User: The target is a putative phage protein from Xenorhabdus bovienii: MKSLTLTIQKIIDIAKFAGLHIENQEIDTNAEFIIRKDVDVLQDDGSVYTGLVVFDAEYPEEGAMPIE

The starting antibody Fv, with heavy (H:) and light (L:) chains each numbered sequentially, is: VH: QVQLLESGGKLVKPGGSLRLSCAASGFTFSDYHMIWIRQAPGKGLEWISYITADGSKIIYADSLMGRFTISRDNAKNSLYLQMNSLRTEDTAVYYCAREDFSEDDRFGPSKGLGHWGQGTLVTVSS VL: DIVMTQSPLSLPVTPGEPASISCRSSQSVRKFGGYTFIEWYLQKPGQSPQLLIYLVSNRASGVPDRFSGSGSGTDFTLKISRVEAEDAGVYYCMQRDRRRYTFGGGTKVEIK

Structure prediction before any mutation:
């Protein structure tokens, strides 16, 4: 299964490319998020989403967010 | 069956040191984050420390002021809490607990602390 | 520094009657991906705590359906639709955020 790893810096770069302004933040721009396909994710309402998700590489126990 | 068994609690004088152990069985210990929680007599629950499955990340409650050290030995399926410079306010039952999130789990957030040991009593008194 | 405040501190209940326990956070509970990490625990006399509810409203395995959780923002509630004698004990709410855990002060449920 293929995964894509993005640093916070790359996420900021993408947002700026899309035309957003990103002010100085107290964040670790080297922190990593992982995009992974074909993941089953329990949502707050008890339903299951299956598809492309992003999650925090440092805190995978915080769950995953659908991005499709 | 998942089991957690704390040991090492005893009477210790103020300023002393004590090492607690938590023996794990019935699951792949190295896949799970582990937590220490304590409860002073007649009081509520207080989180103390957290250690990730591989032991690479450790977090302490600010109130401990660097006096406690969490560690794990995944080859021995054991979690430890080294307590130094003990004070009377450290008198409590100490519980180990498992974060119900496996790093091999391909989806879903933590389902909380579903498994606790029975606790071990630490008494700090002159 | 999030503070979790429970009310009431003590709740005497007649068997078969409903019970409701409130938990309030000092600030909105942090979410990632839409999750709200609010949990409820029961500590029966002489026992270790046991998980009842996770993610606000999900019953843990083996927990009877008379237990239900609800809430959002800063206000969360545990309800017991018909209290039984075995439900006596101290109930704790708990908030989790990035490996830090904060318990409420507890609500003692007594069966009359």
């Amino acid at each position: 299964m293929k995964s894509l790893t993005l640093t916070i810096q790359k996420i900021i770069d993408i947002a700026k490319f899309a035309g957003l302004h990103i002010e100085n933040q107290e964040i670790d721009t080297n922190a990593e998020f992982i995009i992974r396909k074909d993941v089953d994710v329990l949502q707050d309402d008890g339903s299951v989403y299956t598809g492309l998700v992003v999650f925090d590489a440092e805190y995978p126990e915080e769950g995953a967010m659908p991005i499709e | 069956q998942v089991q957690l068994l704390e040991s090492g609690g005893k009477l210790v004088k103020p300023g002393g040191s004590l090492r607690l152990s938590c023996a794990a069985s019935g699951f792949t210990f190295s896949d799970y984050h582990m937590i220490w929680i304590r409860q002073a007599p007649g009081k509520g629950l207080e989180w103390i420390s957290y250690i990730t499955a591989d032991g690479s990340k450790i977090i302490y409650a600010d109130s401990l002021m660097g006096r406690f050290t969490i560690s794990r030995d995944n080859a021995k399926n054991s979690l430890y809490l080294q307590m130094n410079s003990l004070r009377t306010e450290d008198t409590a039952v100490y519980y180990c607990a498992r974060e119900d999130f496996s790093e091999d789990d391909r989806f879903g957030p933590s389902k909380g602390l579903g498994h606790w040991g029975q606790g071990t009593l630490v008494t700090v008194s002159s | 520094d999030i503070v979790m405040t429970q009310s009431p501190l003590s709740l005497p209940v007649t068997p078969g009657e409903p019970a409701s326990i409130s938990c309030r956070s000092s600030q909105s509970v942090r979410k990632f991906g839409g999750y709200t990490f609010i949990e409820w625990y029961l500590q029966k006399p002489g026992q270790s705590p046991q998980l009842l509810i996770y993610l606000v409203s999900n019953r843990a395995s083996g927990v009877p359906d008379r237990f239900s959780g609800s809430g959002s923002g800063t206000d969360f509630t545990l309800k017991i639709s018909r209290v039984e004698a075995e439900d006596a004990g101290v109930y704790y709410c708990m908030q989790r955020d990035r490996r830090r855990y904060t318990f409420g002060g507890g609500t003692k449920v007594e069966i009359k």

Expert: All structures and binding outcomes here are computed, and none has been tested experimentally.

User: What happens in the first step, with H:p.Phe107Leu and H:p.Pro109Ala in CDR-H3 and L:p.Phe32Tyr in CDR-L1?

Expert: Computed binding goes down, so the starting design remains the current lead. H:Leu107 adds target Phe55 and Ala64 to the existing Val39 contact, but H:Ala109 loses proline's fit against target Gly63. Where L:Phe32 rests against target Phe33, Phe55 and Glu62, tyrosine only grazes Met65. The lost packing may outweigh the gains, though no single substitution can be blamed.

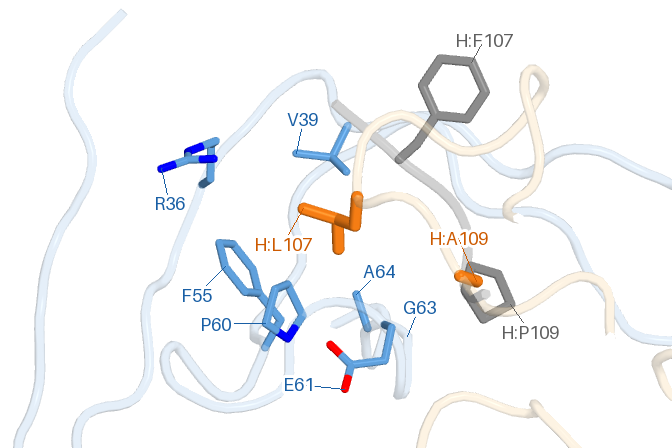
H:p.Phe107Leu and H:p.Pro109Ala near target Val39, Phe55, Gly63 and Ala64, with old side chains gray, new ones orange and target residues blue. Here and below, any dashes link polar atoms that lie close in one sampled model; the text goes by what most predictions agree on, which may be fewer bonds.

User: What about L:p.Arg99Ile in CDR-L3?

Expert: It is predicted to bind far more weakly. L:Arg99 forms salt bridges with target Glu58 and Glu61, hydrogen-bonds to the Glu58 backbone and lies against Tyr59. Isoleucine offers neither charge nor side-chain hydrogen bonds, which probably explains why the complex can no longer be modelled reliably.

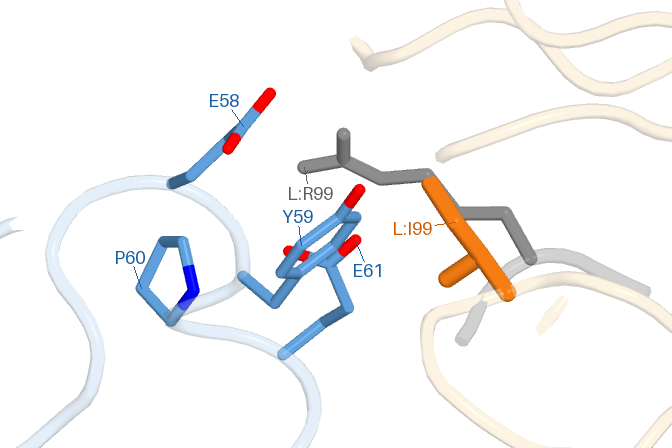
L:p.Arg99Ile beside target Glu58, Tyr59 and Glu61.

User: And H:p.Arg106Lys in CDR-H3?

Expert: Computed binding holds about steady, and the substitution is not kept. Both positively charged side chains only skim target Asp40.

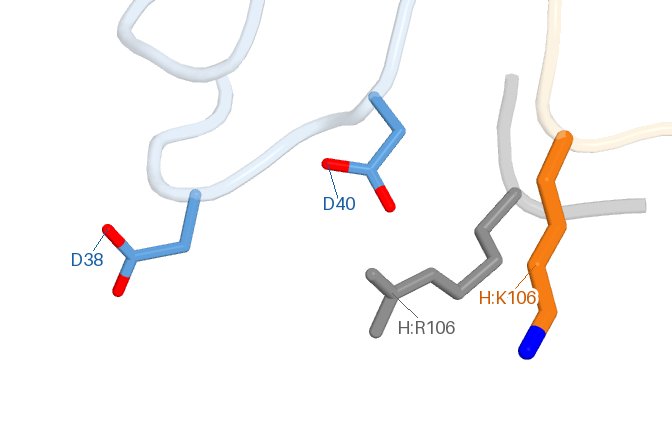
H:p.Arg106Lys near target Asp38 and Asp40.

User: Does removing that charge with H:p.Arg106Ser matter?

Expert: It is expected to make little difference, so arginine stays. Serine has the same marginal contact with target Asp40, suggesting that neither length nor charge counts for much here.

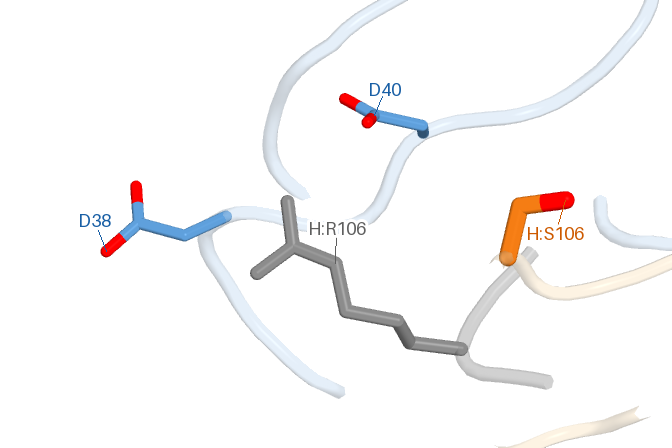
H:p.Arg106Ser near target Asp38 and Asp40.

User: How does H:p.Phe101Trp in CDR-H3 fare together with L:p.Arg30Asp and L:p.Phe32Arg in CDR-L1?

Expert: The combination is expected to help and becomes the current lead. L:Arg32 trades phenylalanine's aromatic contacts for salt bridges with target Asp56 and Glu62. H:Trp101 covers target Pro60 and Glu61 in a short helix, as phenylalanine does, while L:Asp30 gives up arginine's faint touch on Glu62. H:Phe107 also gains a backbone hydrogen bond with target Ala64. The salt bridges are a plausible cause, but this step cannot separate the substitutions.

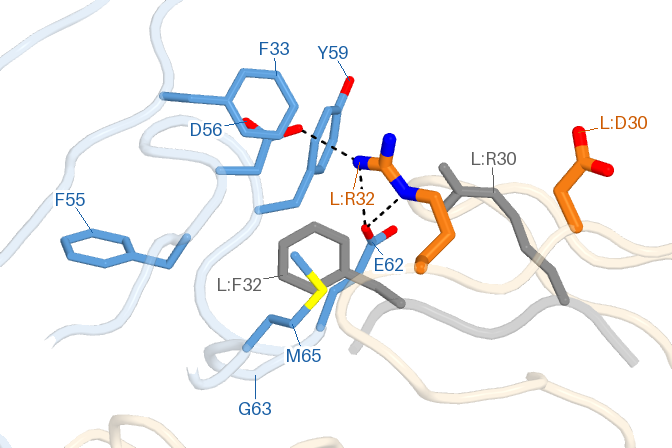
L:p.Phe32Arg and L:p.Arg30Asp with target Phe33, Phe55, Asp56 and Glu62.

User: What does L:p.Phe37Trp in CDR-L1 do?

Expert: Computed binding goes up, and tryptophan joins the current lead. Both rings lie against target Glu62, and the larger may cover it better. An unfavorable approach of L:Asp97 to that glutamate also disappears, although so does a hydrogen bond to it from the L:Arg98 backbone.

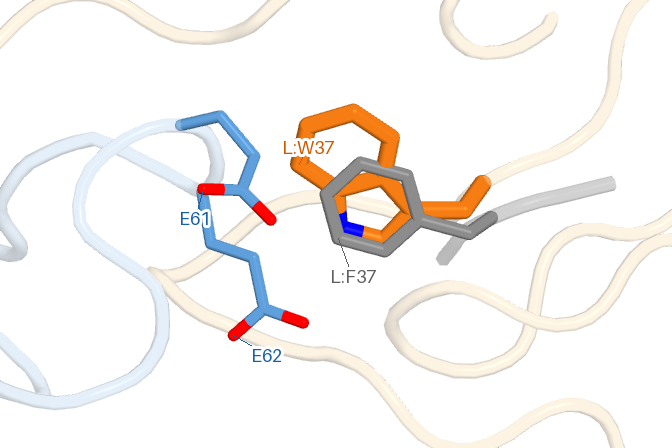
L:p.Phe37Trp beside target Glu61 and Glu62.

User: And L:p.Gly33Ala, in the same loop?

Expert: This design is predicted to bind more tightly and becomes the current lead. Glycine only brushes target Glu62, Ala64 and Met65, whereas alanine settles against Glu62. In CDR-H1, H:His33 now touches and hydrogen-bonds to target Glu61. The added methyl may fill a small gap and steady the loop.

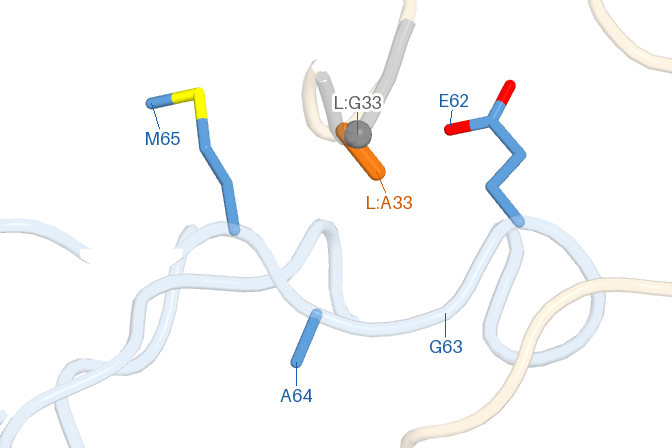
L:p.Gly33Ala with target Glu62, Ala64 and Met65.

User: What if H:p.Phe107Tyr adds a hydroxyl in CDR-H3?

Expert: Computed binding is essentially unchanged, so phenylalanine stays. In the current lead its ring contacts target Arg36, Val39, Phe55 and Ala64. Tyrosine keeps these and hydrogen-bonds to Arg36, while H:Lys57 in CDR-H2 loses its packing against target Glu58. The extra hydrogen bond brings no evident net gain.

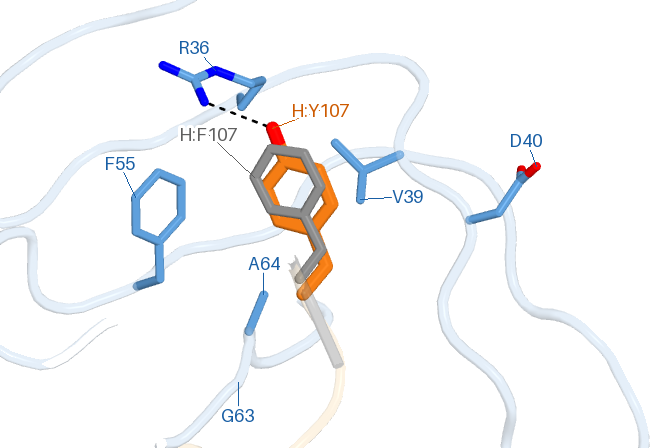
H:p.Phe107Tyr among target Arg36, Val39, Phe55 and Ala64.

User: How about L:p.Arg98Gln in CDR-L3?

Expert: It is expected to hurt badly and is dropped. Both residues lean on target Tyr59, and the only contact lost is between L:Ala33 and target Glu62, which hardly explains so large a fall. Arginine's charge may suit the nearby target Asp56 and Glu62 even without a salt bridge.

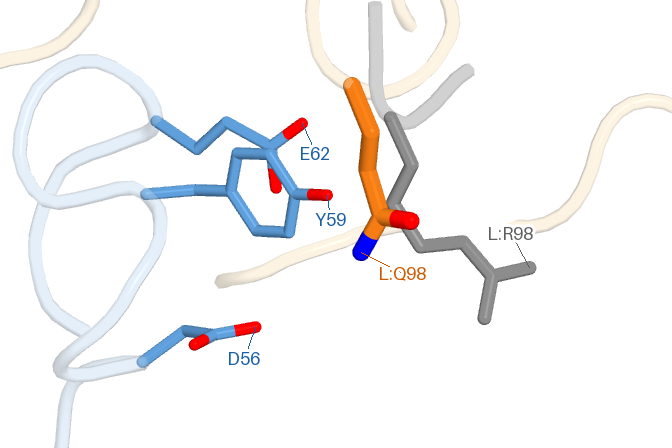
L:p.Arg98Gln near target Asp56, Tyr59 and Glu62.

User: What does H:p.Phe107Leu do on its own?

Expert: Predicted binding is weaker than for the current lead. Leucine keeps target Val39 and the backbone hydrogen bond with Ala64, but loses the packing against Arg36, Phe55 and Ala64. Since tyrosine is tolerated, a broad aromatic ring seems to span this patch better.

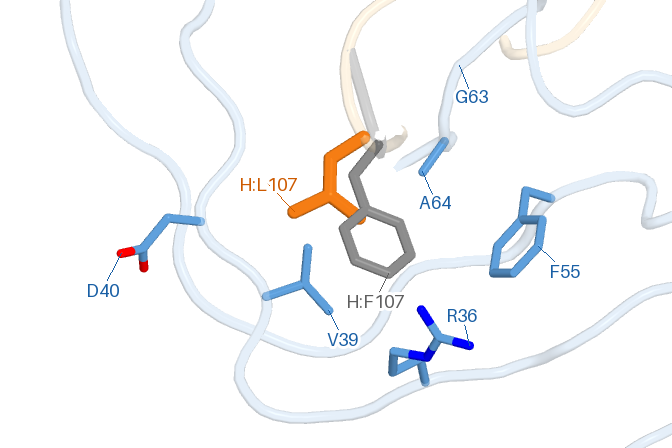
H:p.Phe107Leu among target Arg36, Val39, Phe55 and Ala64.

User: And a ring in CDR-L3, with L:p.Arg98Tyr?

Expert: Computed binding goes down, though less than with glutamine, and arginine stays. Tyrosine keeps target Tyr59 and adds Glu62, but L:Arg32 loses its salt bridge to target Asp56 and its packing against Glu62. The ring may disturb that neighbor, and like glutamine it removes a positive charge.

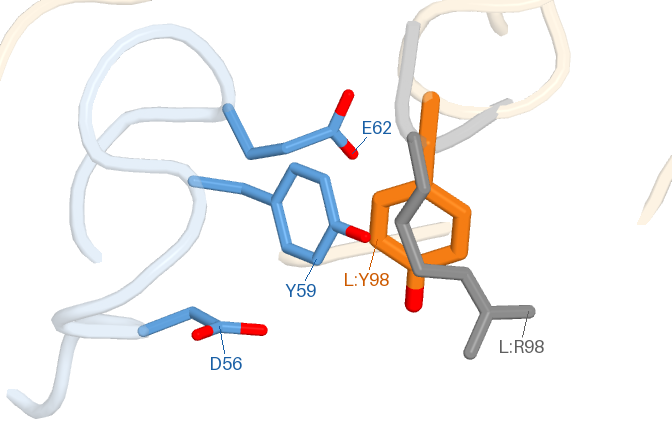
L:p.Arg98Tyr near target Asp56, Tyr59 and Glu62.

User: What follows from L:p.Arg32Gln?

Expert: Much weaker binding is predicted, so the current lead stands. Arginine's salt bridges to target Asp56 and Glu62 vanish, and glutamine finds no lasting contact. H:His33, H:Lys57 and L:Ala33 lose packing too. Polarity alone appears insufficient here without arginine's charge and reach.

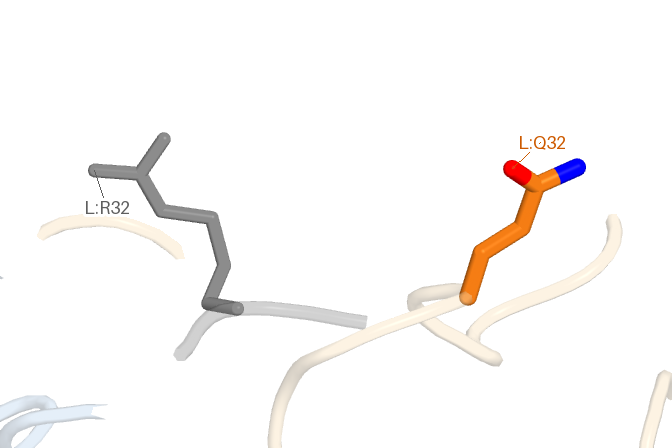
L:p.Arg32Gln, with the old binder laid onto the new pose and no target residue close enough to draw.

User: Suppose H:p.Phe107Tyr, H:p.Gly108Gln and L:p.Arg98Gln come together?

Expert: Computed binding stays roughly level, and the set is not carried forward. H:Tyr107 again hydrogen-bonds to target Arg36, and L:Gln98 still meets Tyr59. Whereas H:Gly108 skims target Pro60 through Gly63, glutamine hydrogen-bonds to the backbone of Asp40 and Leu42. As L:Gln98 alone is costly and H:Tyr107 alone neutral, these bonds may compensate, though H:Gln108 is not tested separately.

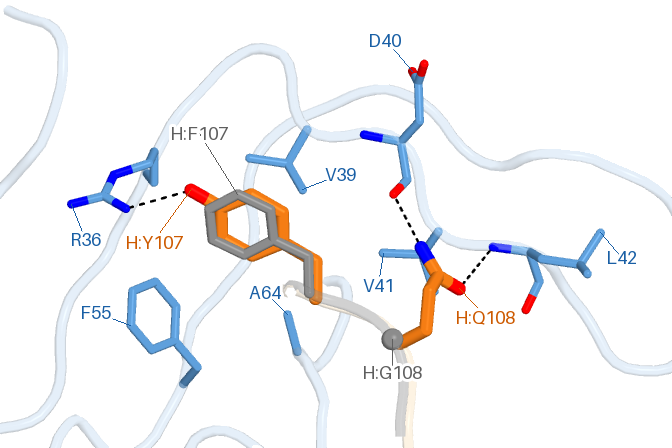
H:p.Phe107Tyr and H:p.Gly108Gln with target Arg36, Asp40, Leu42 and Phe55.

User: What about H:p.Pro109Asn?

Expert: Computed binding falls sharply, so proline is retained. Both residues touch the target only lightly, around Glu61 and Gly63. Yet H:Phe107 loses its backbone hydrogen bond with target Ala64, and H:Lys57 and L:Ala33 lose packing. Proline's rigidity probably holds CDR-H3 in a useful shape.

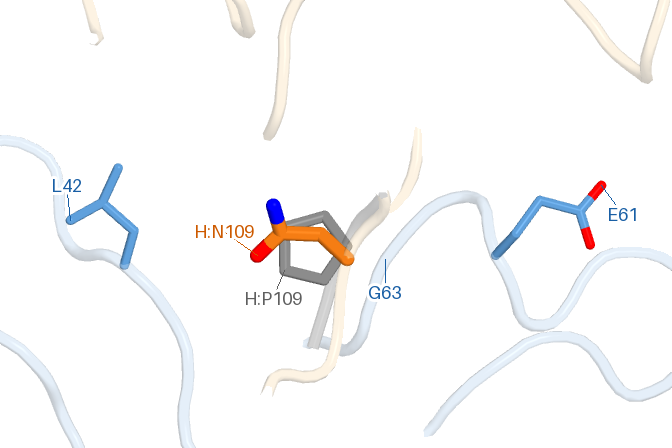
H:p.Pro109Asn near target Leu42, Glu61 and Gly63, with the old binder laid onto the new pose.

User: And L:p.Trp37Gln?

Expert: That is expected to hurt, and tryptophan stays. Its ring rests against target Glu62, which glutamine scarcely reaches, and L:Ala33 shifts from Glu62 to Gly63 and Ala64. With tryptophan ahead of both phenylalanine and glutamine, a large flat surface seems preferred.

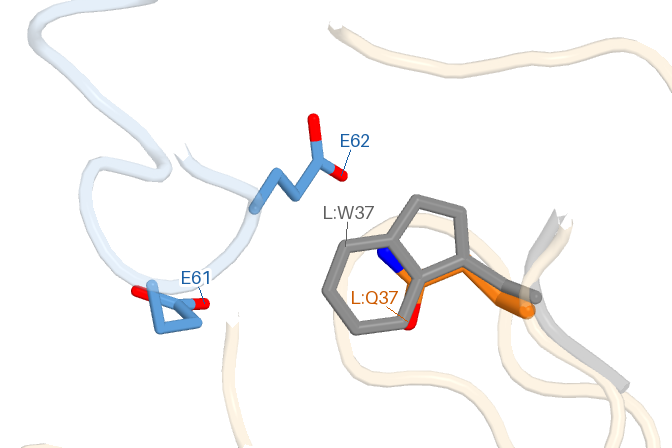
L:p.Trp37Gln beside target Glu61 and Glu62.

User: What does L:p.Tyr35Gly in CDR-L1 do?

Expert: The design is predicted to bind much more weakly and is set aside. Tyrosine only grazes target Val41, Leu42, Glu62 and Ala64, and glycine makes no stable contact. H:His33 also loses its hydrogen bond to target Glu61. Such light direct contacts explain little, so the ring may support the loop, or glycine may make it too flexible.

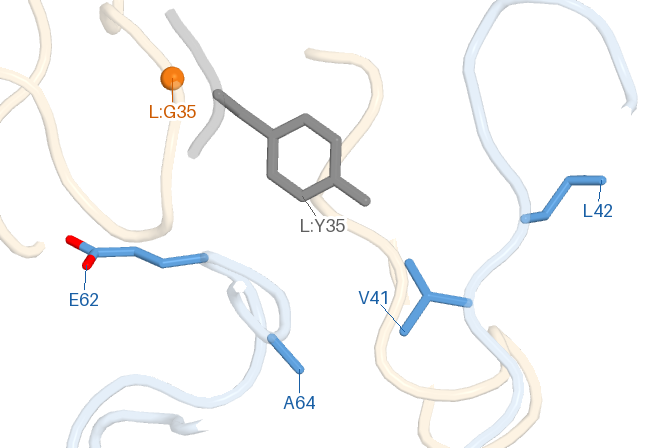
L:p.Tyr35Gly with target Val41, Leu42, Glu62 and Ala64.

User: Which design comes out best, and what does this target want?

Expert: The best carries H:p.Phe101Trp, L:p.Arg30Asp, L:p.Phe32Arg, L:p.Gly33Ala and L:p.Phe37Trp. Its interface is modelled with confidence, and it is predicted to bind far more tightly than the start: VH: QVQLLESGGKLVKPGGSLRLSCAASGFTFSDYHMIWIRQAPGKGLEWISYITADGSKIIYADSLMGRFTISRDNAKNSLYLQMNSLRTEDTAVYYCAREDWSEDDRFGPSKGLGHWGQGTLVTVSS VL: DIVMTQSPLSLPVTPGEPASISCRSSQSVDKRAGYTWIEWYLQKPGQSPQLLIYLVSNRASGVPDRFSGSGSGTDFTLKISRVEAEDAGVYYCMQRDRRRYTFGGGTKVEIK

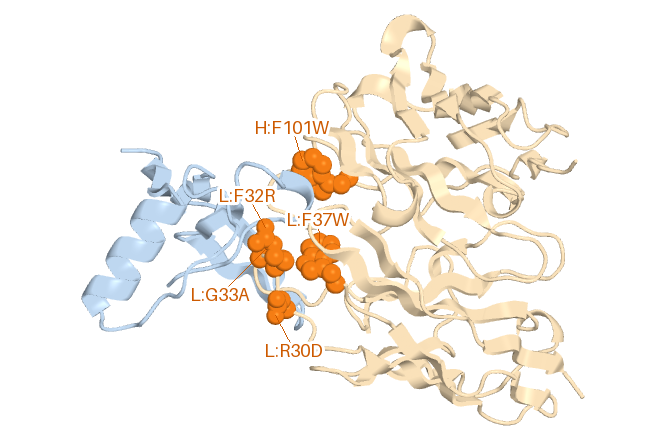
The whole final complex, with the target pale blue, the binder pale orange and side chains that differ from the start as orange spheres.

The predictions favor positive charge facing the target's acidic stretch, with L:Arg32 at Asp56 and Glu62, L:Arg99 at Glu58 and Glu61, and L:Arg98 against Tyr59. H:Lys57 and H:His33 add polar contacts to target Glu58 and Glu61, though neither is varied.

Around these charges, they favor close packing, with large L:Trp37 and small L:Ala33 against target Glu62, and phenylalanine or tyrosine at H:107 across Arg36, Val39, Phe55 and Ala64. H:Trp101 covers target Pro60 and Glu61, but its own contribution is not isolated. H:106 tolerates lysine or serine.

They argue against neutralizing those light-chain arginines, replacing the rings at H:107 and L:37 with smaller nonaromatic side chains, or giving up H:Pro109 and L:Tyr35, which appear to matter far more than their light contacts suggest.